Edits to a minibinder against a Thermus SPOR domain-containing protein

The target was a SPOR domain-containing protein from an unclassified Thermus, possibly a single domain of it.

Target sequence: MNTVHEMGLRAHQAEAVRKRLKGMGYQVDVAQRRHSVEAWAIYDGRTVGYGSGRDALEALRSLAGDLGVEVQP

Starting minibinder sequence: MKNYLDESAKGLSLDEQVDVALKKLKELYEKHKGEKNAKRAYEEAVRKVKKKQERYRAFEKNGIPIPPAFLLQYLNYVLRRFVRGASQ

Modelled complex:
């Protein structure tokens, strides 16, 4: 699937999305499932967004879109 | 970053904000319908708005009101993506 180098790049990109959302004031949770990764955004104690994907990067990009937040591809 | 919906829409109810967004989306569709992916982009944008409406209704029903600014931000995001997507 992904090489170790590609996995490292995707993890770095995922952290960038996570940091961007945190910088906007969201608490961001990510959980590994059996066949997917899920992500949530919490704001002022409320879950306000949800995303999912095959890995953390896809899940966090999905979450950003659910929040209406523009992120770099 | 362009916002197609007026900020005053934050004073409206959930369903009213969605109605305003769908009316604006229709106006944008009419302006852009000659572009090659306008119909597909329009249908996708309607679907996203309706799905978000359903989700936020569930939050309100369960006593977890979502700030109006979050919905307005999302609706403006969908309208921007429609305009970009219509020409792609």
């Amino acid at each position: 699937m992904n090489t170790v180098h590609e996995m490292g790049l995707r993890a770095h990109q995922a952290e960038a999305v996570r940091k961007r959302l945190k910088g906007m004031g969201y608490q961001v949770d990510v959980a590994q499932r059996r066949h997917s990764v899920e992500a949530w955004a919490i704001y002022d104690g409320r879950t306000v967004g949800y995303g999912s994907g095959r890995d953390a990067l896809e899940a966090l990009r999905s979450l950003a879109g659910d929040l209406g937040v523009e992120v770099q591809p | 970053m362009k916002n197609y919906l007026d900020e005053s829409a934050k004073g409206l109810s959930l369903d009213e904000q969605v109605d305003v967004a769908l009316k604006k989306l229709k106006e944008l569709y009419e302006k852009h319908k000659g572009e090659k992916n306008a119909k597909r982009a329009y249908e996708e944008a309607v679907r996203k708005v309706k799905k978000k409406q359903e989700r936020y209704r569930a939050f309100e029903k369960n006593g977890i009101p979502i700030p109006p600014a979050f919905l307005l931000q999302y609706l403006n995001y969908v309208l921007r993506r429609f305009v970009r997507g219509a020409s792609q």

All structures and binding outcomes described here were computed, and none was measured experimentally.

The first step, Q73R in the binder's fourth helix, was predicted to improve binding. Gln73 had formed a hydrogen bond to the backbone of target Leu67. Arg73 kept that bond, added another to target Tyr26 and lay against target Met24. Arginine's longer chain and multiple hydrogen-bond donors probably let it span these residues. This design became the running best.

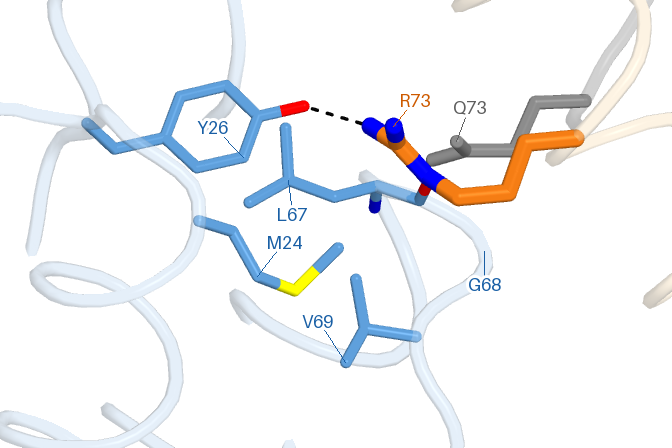
Q73R beside target Met24, Tyr26 and Leu67, with the old side chain gray, the new one orange and target residues blue. The close-ups each come from a single predicted structure, whose polar contacts are dashed; the text goes by what most predictions agree on, which may be fewer bonds.

Step 2, A58E + I66L, was predicted to bind much more tightly. Position 58, in the third helix, made no lasting target contact as either residue. In the following loop, Ile66 had only grazed target Arg46 and Val48, whereas Leu66 settled against Val48, a nonpolar strand residue. Elsewhere, binder Arg73 gained packing with target Gly68, and binder Arg80 with target Glu70. Binder Arg55 lost its salt bridge to target Asp66, and binder Ile64 stopped packing against target Arg46. Leucine's different branching may have fitted the strand better, but neither edit was tested alone. Both were carried into the new running best.

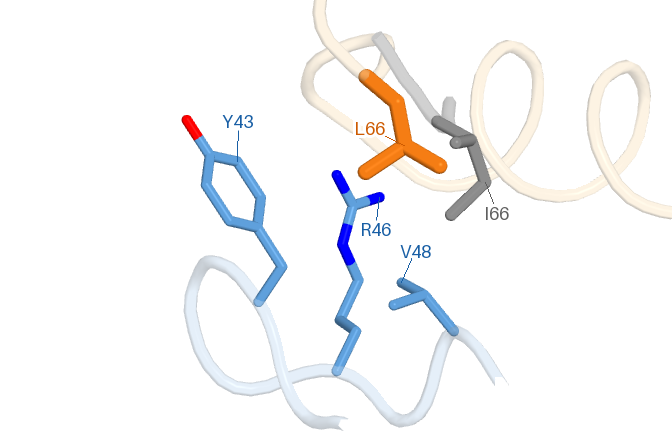
I66L with target Tyr43, Arg46 and Val48.

In step 3, M1Q + R73H was computed to be strongly unfavorable and was discarded. At the binder's N-terminus, Gln1 rested on target Glu70 as Met1 had. His73 still touched target Met24 and Val69, but lost arginine's hydrogen bonds to Tyr26 and Leu67 and its packing with Gly68. Binder Ile64, Tyr77 and Arg80 also lost contacts, although the Arg55 salt bridge and Ile64 packing returned. Histidine's shorter reach was a plausible cause, though M1Q could not be excluded.

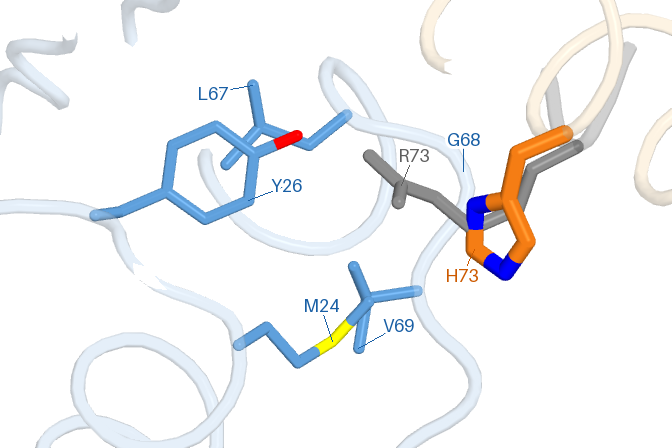
R73H with target Met24, Tyr26, Leu67, Gly68 and Val69.

P65E, the edit in step 4, was predicted to be tolerated, with binding about level with the running best. This binder loop residue had merely brushed target Arg46, and glutamate formed no stable contact despite its opposite charge. Neighboring Ile64 traded its backbone hydrogen bond to Arg46 for packing against it. The edit was not retained.

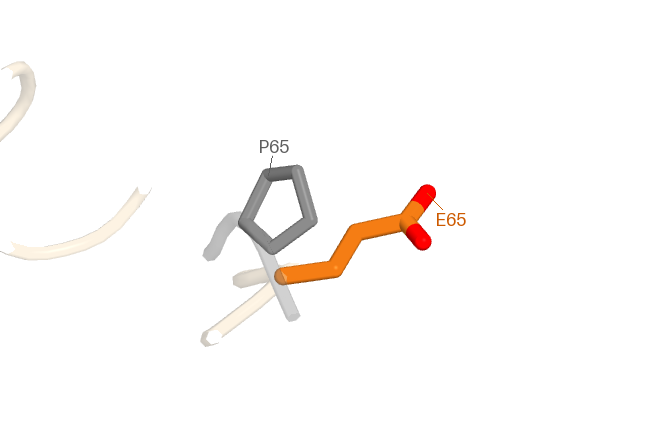
P65E, with no target residue near enough to be drawn.

Step 5 combined P67S + Y74F and was predicted to be severely damaging. In the running best, binder loop residue Pro67 lay against target Tyr43, and Tyr74, in the fourth helix, covered target Asp66 and Gly68. The variant could not be placed reliably on the target, so its contacts were unknown. Serine gave up proline's rigid, nonpolar ring, while phenylalanine removed only a hydroxyl. Either could have mattered, and neither was kept.

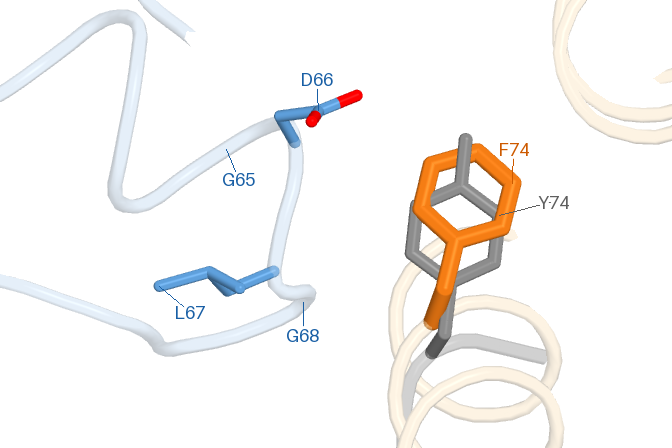
Y74F with target Gly65, Asp66, Leu67 and Gly68.

Y74E + R80E, in step 6, was predicted to impair binding greatly, and the running best stood. Besides removing the Tyr74 ring, it replaced binder Arg80, which packed against target Glu70 and formed a salt bridge with it from the fourth helix. No dependable complex emerged. Both edits introduced negative charge where the binder had faced acidic residues, Asp66 and Glu70, so repulsion was a reasonable inference.

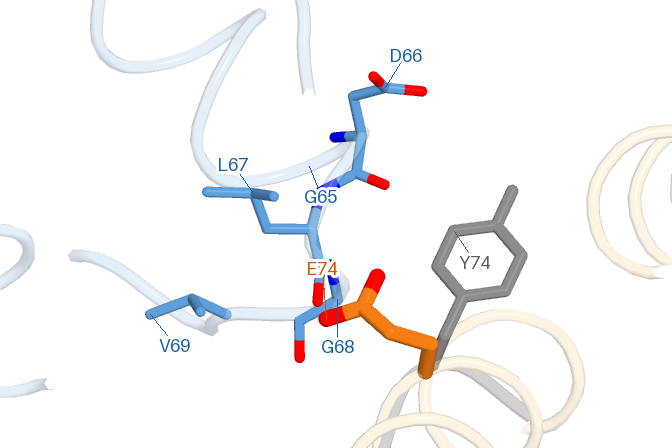
Y74E laid onto the earlier design's pose, with target Gly65 through Val69.

Step 7, K52R + Y74N, was predicted to bind far more weakly and was rejected. Binder Lys52, in the third helix, had engaged target Asp66 through both a salt bridge and a hydrogen bond to its backbone. Arginine preserved the charge but changed the geometry, and asparagine offered much less packing surface than tyrosine. With the variant's position uncertain, the two effects could not be separated.

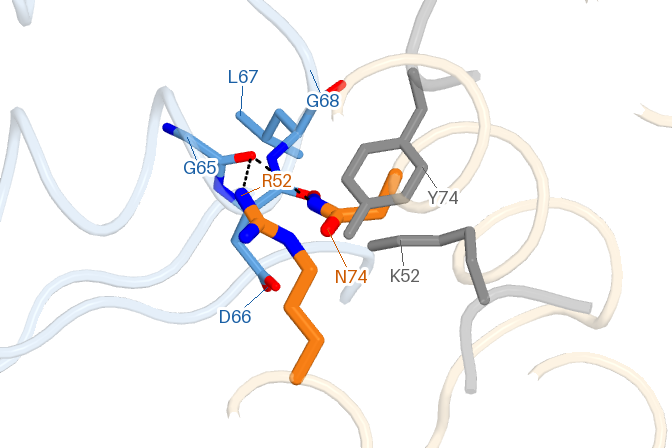
K52R + Y74N with target Gly65, Asp66, Leu67 and Gly68.

For step 8, F59W + Y74K was computed to be highly unfavorable and was dropped. Binder Phe59, in the third helix, had rested on the strand residues Arg46 and Val48 of the target. Tryptophan may have been too bulky there, and flexible lysine may have been a poor substitute for a flat ring, even near target Asp66. No credible binding arrangement was available to test either explanation.

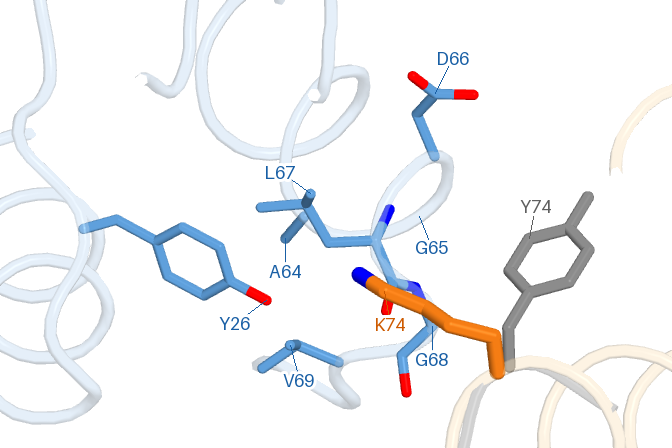
Y74K laid onto the earlier design's pose, with target Tyr26 and Ala64 through Val69.

A large loss of binding was predicted for step 9, G63F + R80Q, leaving the running best unchanged. Binder Gly63 had only skimmed target Arg46 from its loop, and the variant had no well-defined position on the target. Glutamine removed the charge that paired Arg80 with target Glu70. Phenylalanine might also have strained a loop that relied on glycine's backbone freedom.

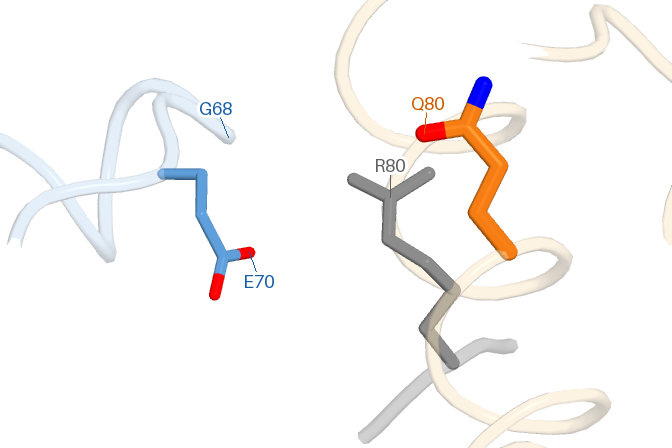
R80Q with target Gly68 and Glu70.

In step 10, K31E was predicted to be tolerated, with essentially no change. Neither lysine nor glutamate at this position in the binder's second helix made a persistent target contact, which probably explained why reversing the charge mattered so little. The edit was not carried forward.

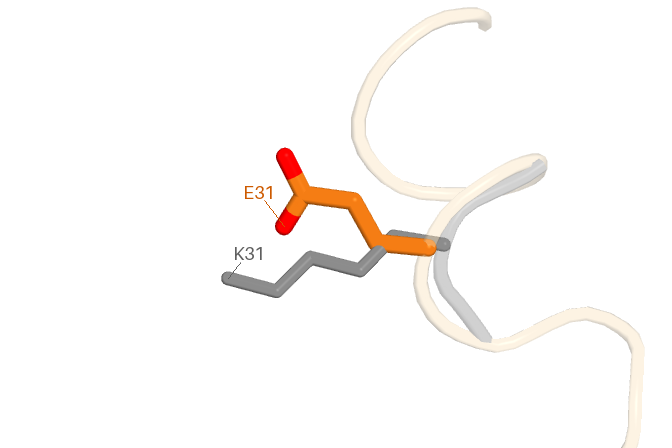
K31E, with no target residue within drawing range.

Step 11, F59Q + R73Q, was predicted to be very damaging and was set aside. It replaced the binder ring that covered target Arg46 and Val48 with a polar amide, and shortened the side chain that reached target Met24 and Tyr26. The complex was no longer modelled with confidence, possibly because separate patches had been weakened together.

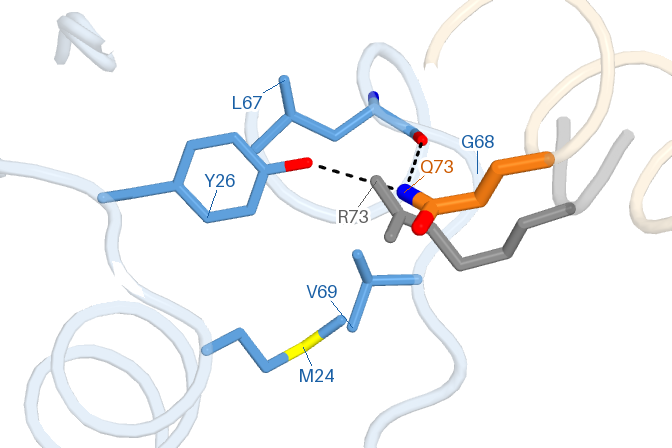
R73Q with target Met24, Tyr26, Leu67, Gly68 and Val69.

P67L alone, in step 12, was predicted to impair binding severely and was not adopted. The proline had packed against target Tyr43, and the leucine variant found no reliable placement. Since leucine is also nonpolar, hydrophobicity alone appeared insufficient at this binder position.

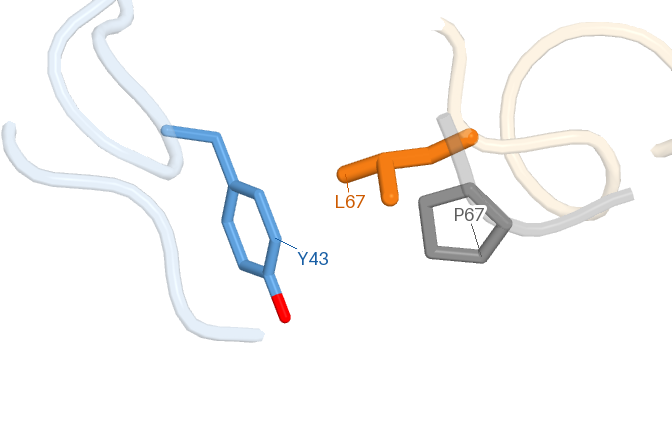
P67L with target Tyr43.

Step 13, P67V, was likewise computed to be strongly unfavorable, and the running best was retained. Valine is closer to proline in size, yet the binder's position again became uncertain. Together with the serine and leucine variants, this suggested that proline's ring mattered, either by lying against target Tyr43 or by shaping the loop leading into the fourth helix.

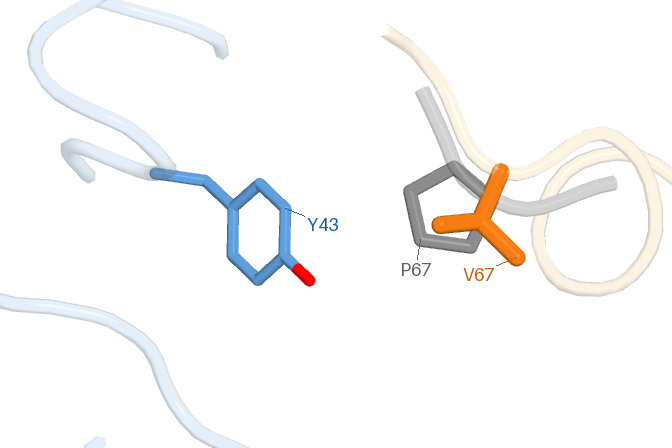
P67V laid onto the earlier design's pose, with target Tyr43.

Step 14 applied R73Q alone, which was predicted to bind much more weakly than the running best. Gln73 made only glancing contact with target Met24, Leu67, Gly68 and Val69, and arginine's hydrogen bonds to Tyr26 and Leu67 were gone. A restored salt bridge between binder Arg55 and target Asp66 did not compensate. This reversal of step 1 isolated the contribution of Arg73, which was kept.

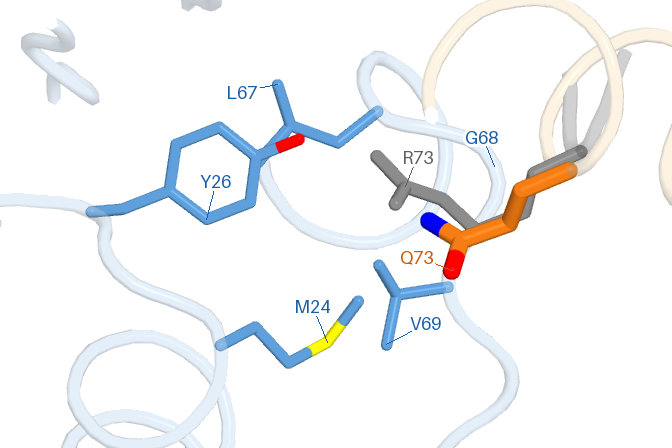
R73Q with target Met24, Tyr26 and Leu67 through Val69.

In step 15, I64D + Y77K was predicted to be heavily damaging and was discarded. Binder Ile64 had bonded to target Arg46 through its backbone, an interaction that aspartate could in principle retain. Tyr77, in the fourth helix, had spread across target Gly65, Gly68, Val69 and Glu70. Both new charges complemented nearby target residues, yet no trustworthy complex resulted. Loss of the broad tyrosine ring was one possible reason.

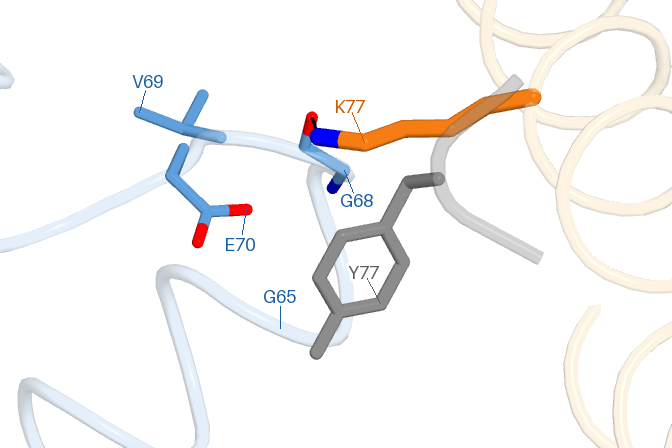
Y77K with target Gly65, Gly68, Val69 and Glu70.

R55S + L66A, in step 16, was computed to be very unfavorable and was not kept. Binder Arg55 had reached from the third helix to hydrogen-bond with the backbone of target Thr47, while Leu66 packed against adjacent Val48. The variant's placement was unresolved. Both replacements were probably too short to reach this strand, although their separate effects were unknown.

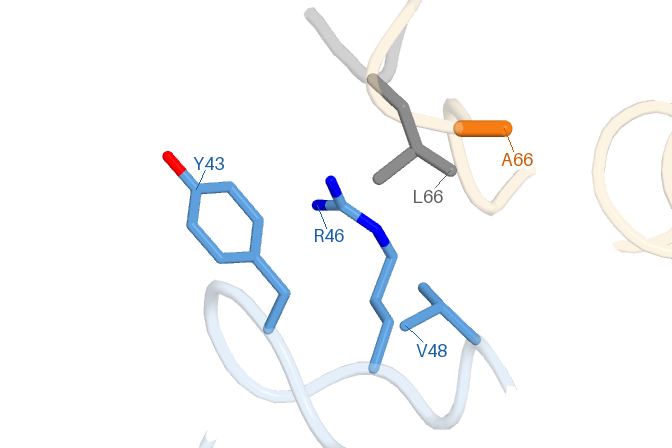
L66A with target Tyr43, Arg46 and Val48.

Step 17 made the single edit Y77N, which was predicted to weaken binding greatly and was rejected. The tyrosine's packing across target Gly65, Gly68, Val69 and Glu70 gave way to an uncertain complex. Glycines leave the backbone exposed, so a flat ring probably suited this surface better than small asparagine or the flexible lysine tried earlier.

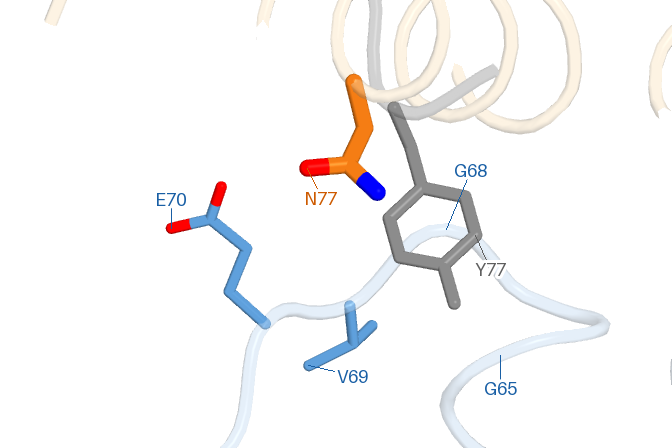
Y77N with target Gly65, Gly68, Val69 and Glu70.

R73D, in step 18, was predicted to impair binding drastically and was also rejected. No reliable arrangement on the target was found. Aspartate is short and, when charged, cannot donate a side-chain hydrogen bond as arginine could to the backbone of target Leu67. As with histidine and glutamine, insufficient reach toward target Tyr26 was a likely factor.

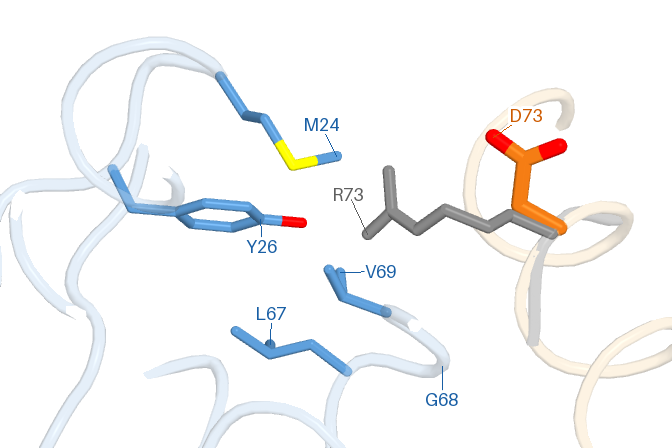
R73D laid onto the earlier design's pose, with target Met24, Tyr26 and Leu67 through Val69.

The best design overall came from step 2 and carried A58E + I66L + Q73R. Its interface was modelled with confidence, and it was predicted to bind much more tightly than the starting design.

Final sequence: MKNYLDESAKGLSLDEQVDVALKKLKELYEKHKGEKNAKRAYEEAVRKVKKKQERYREFEKNGIPLPPAFLLRYLNYVLRRFVRGASQ

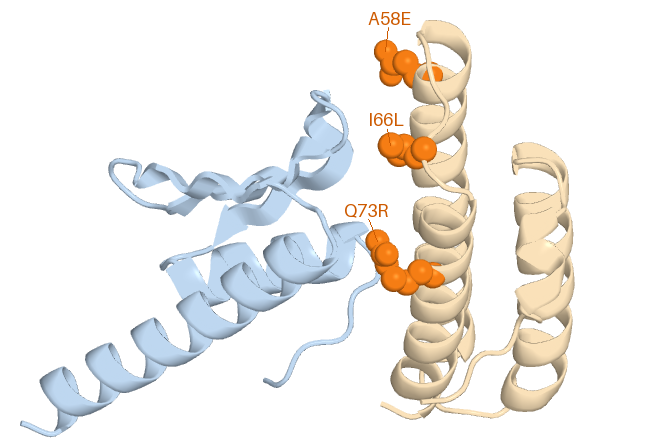
The final complex, with the target pale blue, the binder pale orange and side chains that differ from the start shown as orange spheres.

The predictions favored a long hydrogen-bond donor at binder position 73, with arginine reaching target Met24, Tyr26 and the Leu67 backbone. They also favored aromatic Tyr77 over the glycine-rich stretch from target Gly65 to Glu70, and Pro67 against target Tyr43. Each of these choices was supported by single edits. Paired edits gave less certain support for binder Tyr74 over target Asp66 and Gly68, Phe59 and Leu66 against target Val48, Arg55 at the target Thr47 backbone, and the positive charges of Lys52 and Arg80 opposite target Asp66 and Glu70. Binder Phe70, against target Tyr26 and Tyr43, and Arg84, paired with target Glu70, completed the main interface but were never varied.

The predictions argued against shortening Arg73, replacing Pro67, exchanging the interface rings for polar side chains, or placing acids opposite the target's Asp66 and Glu70. Binder positions 31 and 65, which had little or no target contact, accepted glutamate without predicted gain or loss.